The surface that this minibinder covers on the protein component of ribonuclease P from Eubacteriales is made of a helix, the exposed edge of a neighbouring β-strand and part of the sheet behind it. It offers aromatic rings, positively charged side chains and backbone groups free to form hydrogen bonds.

Target sequence: MNKALRLTNSASFNYIYRNGTALSSPILVLFYVKAAGLKFGVSVSKKVGGSVARNKAKRRIREAIRKILPRLGGNYNYVISAREGIADASFDDILGALLSLFEKAGHLKA

Starting binder, 63 residues: MEFNEEAFEKIIATFKNPDASLDEMVKAQIEFLDANPGYKVSINEKPLEDPDEFEVTFTVKKL

Predicted starting complex, target first:
Amino acid sequence: MNKALRLTNSASFNYIYRNGTALSSPILVLFYVKAAGLKFGVSVSKKVGGSVARNKAKRRIREAIRKILPRLGGNYNYVISAREGIADASFDDILGALLSLFEKAGHLKA
Amino acid sequence: MEFNEEAFEKIIATFKNPDASLDEMVKAQIEFLDANPGYKVSINEKPLEDPDEFEVTFTVKKL
């Protein structure tokens, strides 16, 4: 995922959590708010495990975002939050869950 | 399954508490979503003319 697409500070995460919309699946939570551009934050629960496991989860979520990016057309800031079940999920499970959340949000291009 | 009003009230209480951490606010939203599968929750904070006041709107909708 391009570093220019990353949310860069805690104030941006705080704004999304306090002024956005949240919906969930068993392994992921999607938060979003309308914005001037398009940015993504990734958060991983400490229940996922130690730093190695959490960093692996972050990398896999960012790769899933990269694959979905051509299908996103709106101006939103997102936070994708990994739940504890992500440690046992395949990459295809992560990608499928994230696609489903974007679809339910109505954010996927036709 | 019935709407879990207690989980929703916890979101509201967390946002009204000036000492609540960001993690507590997020946890309350996740607990609401777990208690009410098939819903989404939207939150909007609007500042008012009084700098000590702001309006918070909570919207819940079925997906």

The binder's first strand pairs with the target's edge, V41 and I43 making backbone hydrogen bonds to target A22 and G20. Its second helix lies across target Y17 and the sheet, where binder D34 forms a salt bridge with target R83. Binder F15, M25, I43 and E45 gather around target R18.

All structures and binding effects described here are computed, not measured. Each mutant is made from, and compared with, the best design so far, called the reference.

Against the reference, I43→L in the first strand is predicted to give a poorer binder. The backbone bond to target G20 survives, but leucine loses isoleucine's contact with target R18. The two side chains are isomers, so the difference probably lies in shape: isoleucine branches next to the backbone, leucine a carbon farther out.

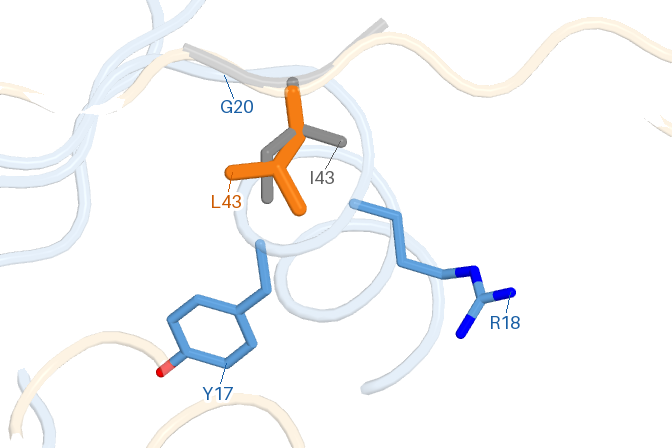
Binder I43→L, with the old side chain in gray, the new one in orange, and target Y17, R18 and G20 in blue. Dashes in these pictures mark polar contacts in a single prediction; the text goes by what most predictions agree on, which may be fewer bonds.

After M25→W in the second helix, the binder is expected to hold the target more loosely than the reference does. Methionine rests against target R18, whereas the tryptophan mutant cannot be placed reliably. A rigid double ring may not fit where a flexible chain does.

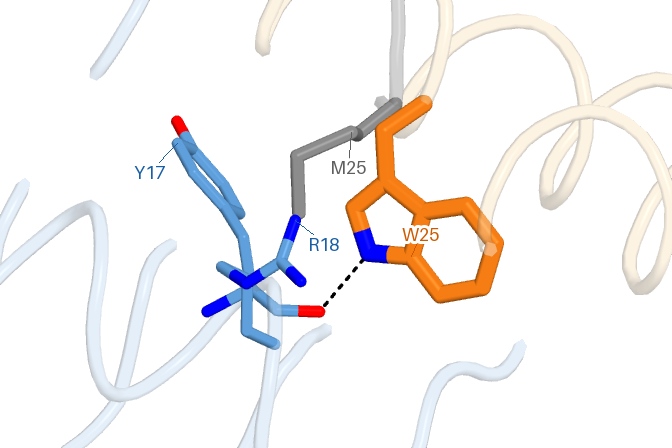
Binder M25→W beside target Y17 and R18.

For the mutant combining Q29→R in the second helix with S42→A in the first strand, predicted affinity falls sharply. In the reference, Q29 hydrogen-bonds to the backbone of target Y17, and S42 to target T21. The mutant's position is uncertain, and either the lost hydroxyl or the added charge near a basic surface could be responsible.

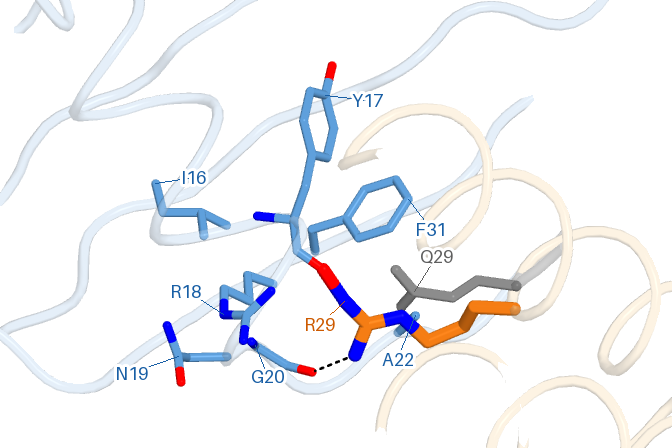
Binder Q29→R among target residues including Y17, G20, A22 and F31.

Together, L22→Q in the second helix and V41→I in the first strand are predicted to make a better binder. Leucine lies against target N14 and Y17; glutamine keeps the Y17 contact and hydrogen-bonds to both the side chain and backbone of target S10. I41 retains the backbone bond to target A22. Elsewhere, binder N17 gains a backbone bond to target R18, and binder M25 and V26 reach target Y17 and F31 respectively, while binder Q29 loses its bond to Y17. An amide plausibly suits the polar patch around S10, though the replacements are not tested separately. Both enter the reference.

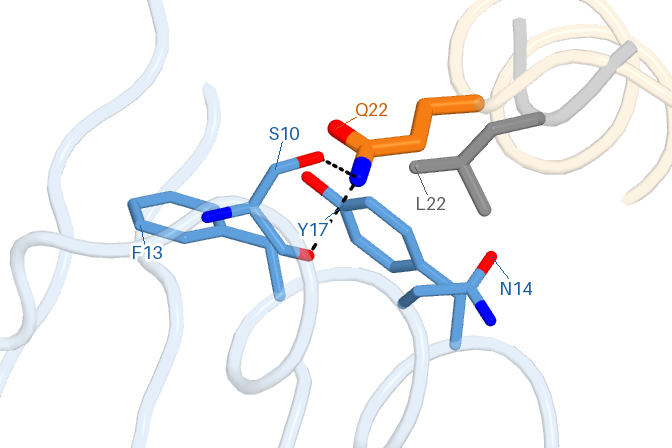
Binder L22→Q with target S10, F13, N14 and Y17.

With I43→L made in this new reference, the modelled hold on the target is much looser. Leucine again gives up the contact with target R18. Binder Q29 regains its bond, but the recently acquired links from binder N17 to R18, Q22 to the S10 backbone and M25 to Y17 disappear. A small change in the strand thus appears to affect how the helix sits.

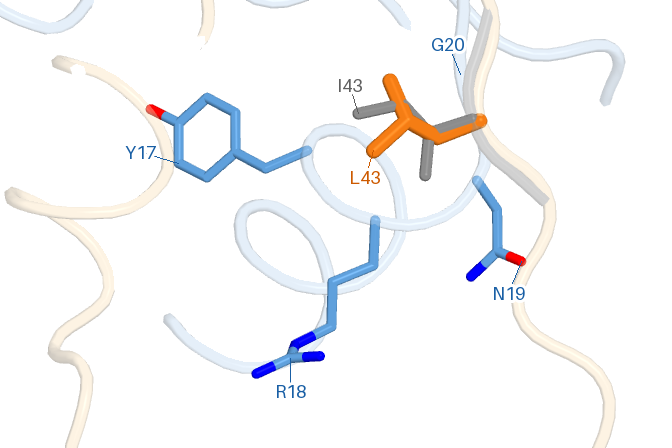
Binder I43→L beside target Y17 through G20.

For P18→E in a loop, paired with E45→Y in the first strand, computed affinity falls. Tyrosine still touches and hydrogen-bonds to target R18, but cannot reproduce glutamate's salt bridge. The new loop glutamate only grazes that arginine, and the backbone bonds to it from binder positions 17 and 18 are lost. Either site could account for the decline.

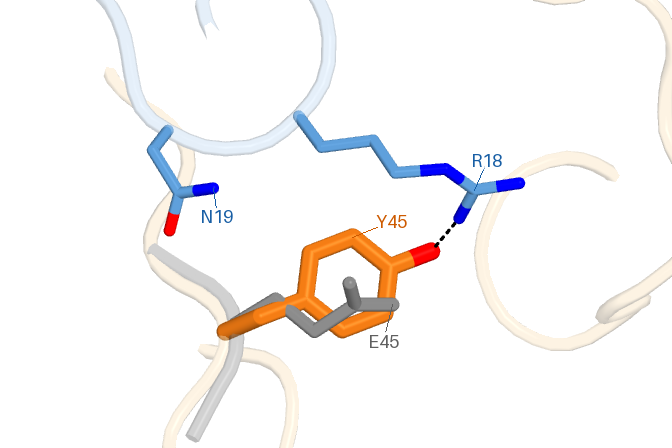
Binder E45→Y with target R18 and N19.

On its own, E45→A is predicted to leave the binder poorer than the reference. The backbone bond to target N19 remains, but the salt bridge and packing with target R18 go, as do the contacts of binder N17 with R18 and binder M25 with target Y17. Glutamate probably contributes through both its charge and its reach.

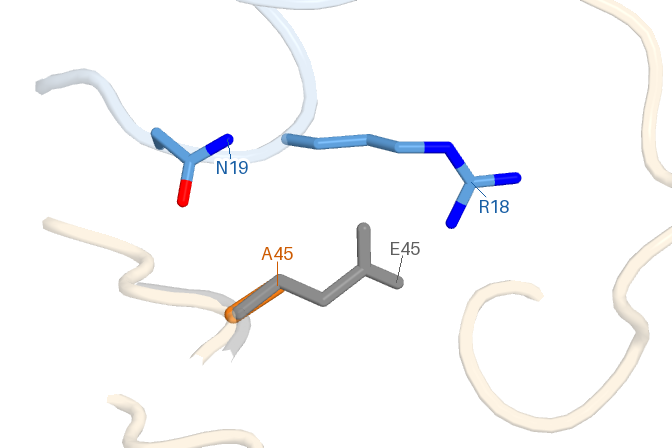
Binder E45→A with target R18 and N19.

After I30→T in the second helix, the binder is expected to grip more tightly. Isoleucine touches target V29, while threonine lies against target R83. A smaller, partly polar side chain may be a better neighbour for the arginine, although no new hydrogen bond appears to explain the gain. T30 is carried forward.

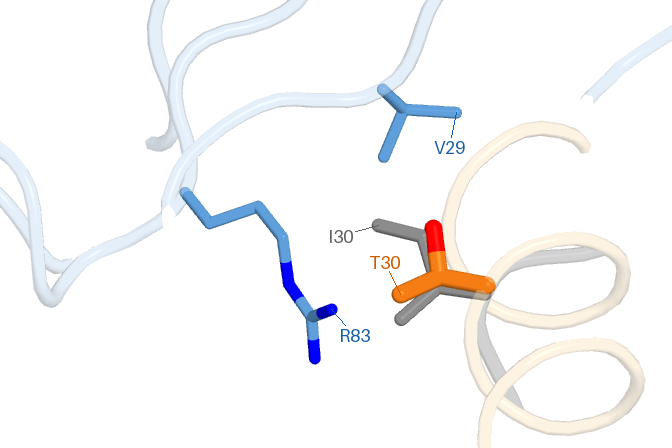
Binder I30→T near target V29 and R83.

With Q29→R and L33→Y, both in the second helix, predicted affinity drops steeply. In the current reference, Q29 once more bonds to the backbone of target Y17 and also touches target F31, while L33 covers target A22, L23 and S24. No dependable arrangement emerges for the mutant. Crowding by larger side chains is plausible, and arginine at 29 is suspect in both its pairings, but it is never tried alone.

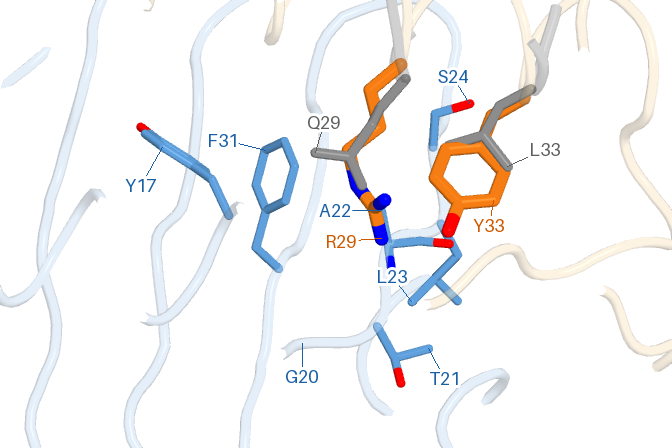
Binder Q29→R and L33→Y laid onto the earlier design's pose, near target Y17, A22, L23, S24 and F31.

The strand replacements I43→S and E45→Y are predicted to make a far poorer binder. Serine hydrogen-bonds to the backbone of target R18 but loses isoleucine's packing against that residue, and tyrosine touches R18 without a salt bridge. Binder Q22 also loses a bond that it makes to target N14 in the reference. The backbone bonds to target G20 and N19 persist, suggesting that they cannot make up for the side-chain losses.

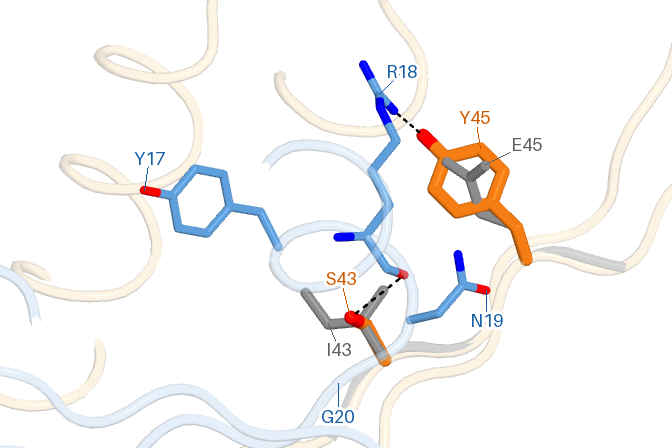
Binder I43→S and E45→Y along target Y17 through G20.

After D34→I in the second helix and I43→L in the strand, the computed hold is far looser. Isoleucine cannot form aspartate's salt bridge with target R83, and leucine at 43 is already unfavourable alone. The mutant has no trustworthy placement, and the share owed to position 34 is unknown.

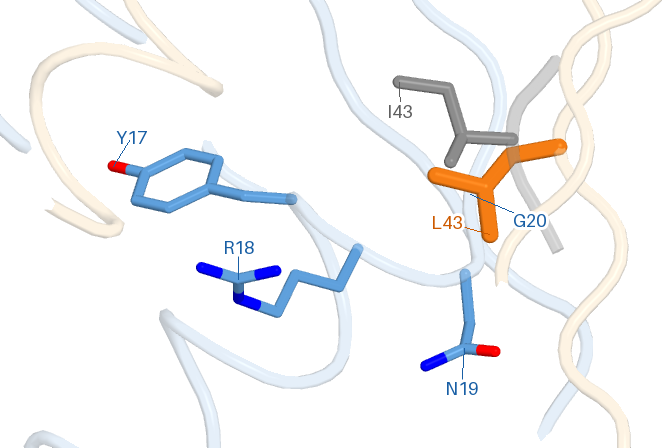
Binder I43→L laid onto the earlier design's pose, with target Y17 through G20.

For Q22→L with I41→V, which restores the starting residues at both sites, predicted affinity falls a long way. Leucine touches target S10, F13, N14 and Y17, but supplies none of glutamine's hydrogen bonds to S10 and N14. Valine keeps the backbone bond to target A22. New contacts from binder F15 to target R18 and binder M25 to target N14 do not compensate, so broader contact need not mean better recognition.

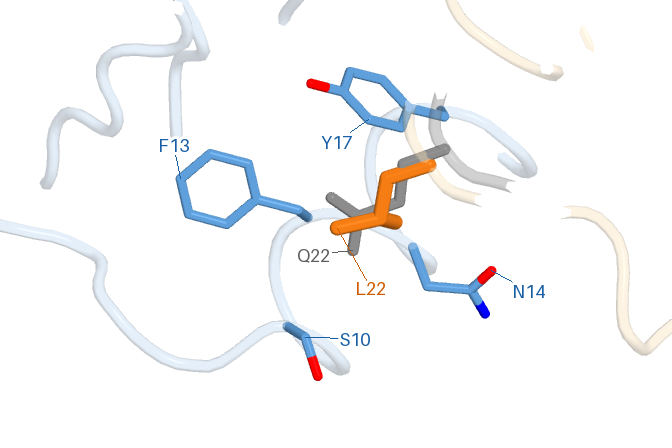
Binder Q22→L with target S10, F13, N14 and Y17.

Combining F15→V in the first helix with Q22→L is predicted to leave a poorer binder. Position 15 exchanges its ring's contact with target R18 for a backbone hydrogen bond, and position 22 again trades hydrogen bonds for packing. Since I41 stays in place, this adds to the case for glutamine without isolating it.

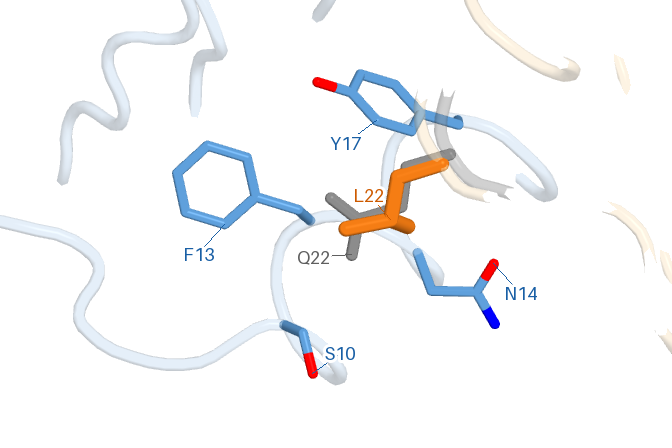
Binder Q22→L facing target S10, F13, N14 and Y17.

After D34→M and E45→Q, the binder is expected to hold on much more loosely. Neutral side chains replace the acidic partners of target R83 and R18, and the mutant's binding geometry is left unresolved. Loss of the salt bridges is the likely cause, though their contributions cannot be separated here.

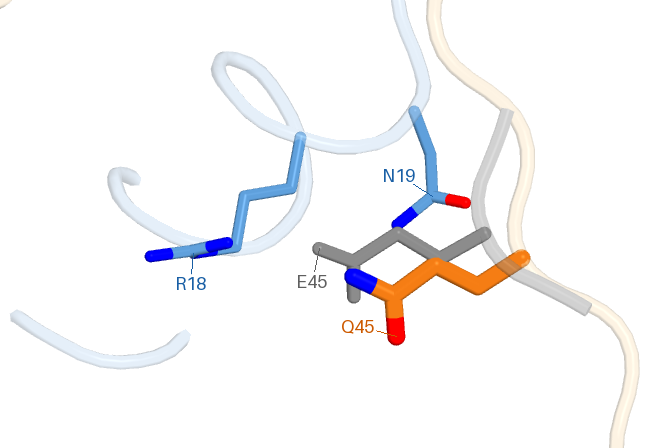
Binder E45→Q laid onto the earlier design's pose, with target R18 and N19.

For F15→M with Q29→V, predicted affinity rises. Methionine keeps side-chain contact with target R18 and adds a backbone hydrogen bond to it. Valine stays against target F31 but gives up glutamine's bond to target Y17. Also lost are the bonds from binder N17 to R18 and binder Q22 to target N14, along with the packing of binder E45 on R18, although its salt bridge remains. The contacts do not readily explain the gain, and neither replacement can be credited alone. Both join the reference.

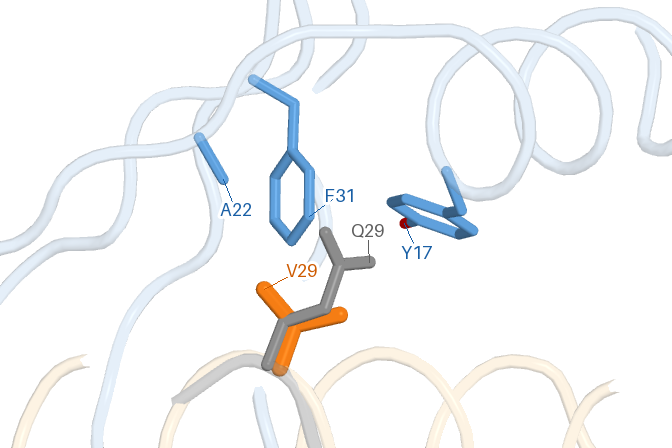
Binder Q29→V near target Y17, A22 and F31.

Against this reference, I43→L with T59→I in the second strand is predicted to give a poorer binder. Neither residue at 59 makes lasting contact with the target. Leucine at 43 again misses target R18, which makes it the likelier cause.

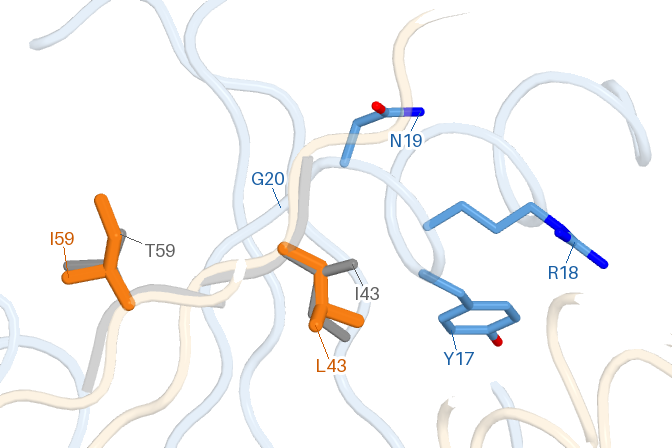
Binder I43→L and T59→I, shown with target Y17 through G20.

After V29→T in the second helix and I43→L, the modelled grip is far looser. Threonine touches target F31 as valine does, while leucine loses contact with target R18; binder N17 recovers its backbone bond to R18 without rescuing the mutant. A hydroxyl against the nonpolar ring may add a cost, but the contacts do not establish this.

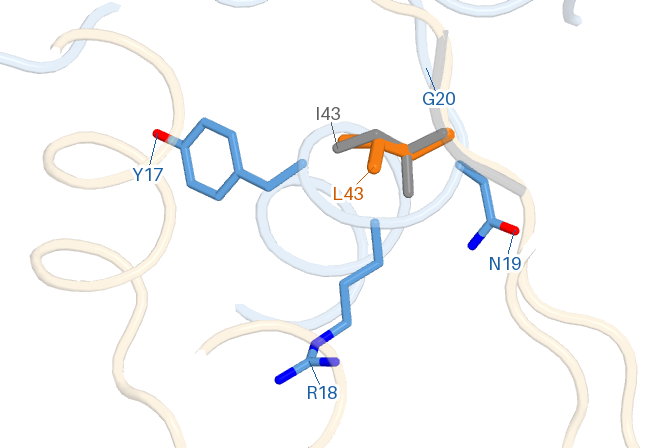
Binder I43→L alongside target Y17, R18, N19 and G20.

The best design overall carries F15→M, L22→Q, Q29→V, I30→T and V41→I. It is predicted to bind far better than the starting binder, and its interface is modelled with confidence.

Final sequence: MEFNEEAFEKIIATMKNPDASQDEMVKAVTEFLDANPGYKISINEKPLEDPDEFEVTFTVKKL

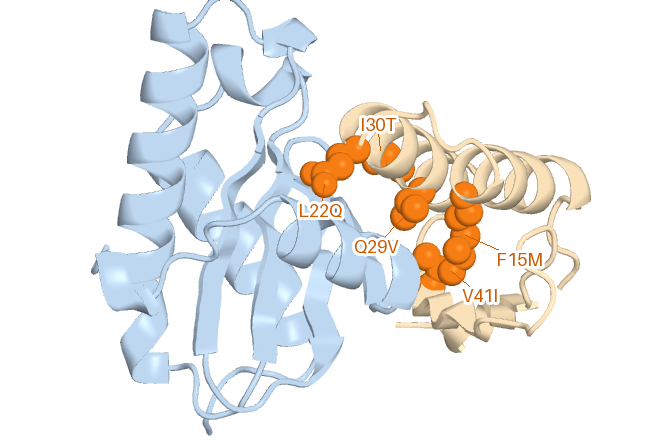
The whole final complex, with the target in pale blue, the binder in pale orange and the side chains that differ from the start as orange spheres.

For this target, the predictions favour a binder that pairs a strand with the backbone of target G20 and A22 and surrounds target R18 with side chains of suitable shape and charge: isoleucine at 43, glutamate at 45 and, in the best design, methionines at 15 and 25. Along the second helix they favour glutamine at 22 to hydrogen-bond with target S10, nonpolar residues at 26, 29 and 33 over target Y17, F31 and the strand edge, and threonine at 30 with aspartate at 34 beside target R83. The evidence is most direct for binder positions 25, 30, 43 and 45, each changed alone; the rest depends on paired replacements or on contacts only. The predictions argue against leucine at 43, tryptophan at 25 and removal of the acids that meet the target's arginines, and, less certainly, against leucine at 22 and arginine at 29.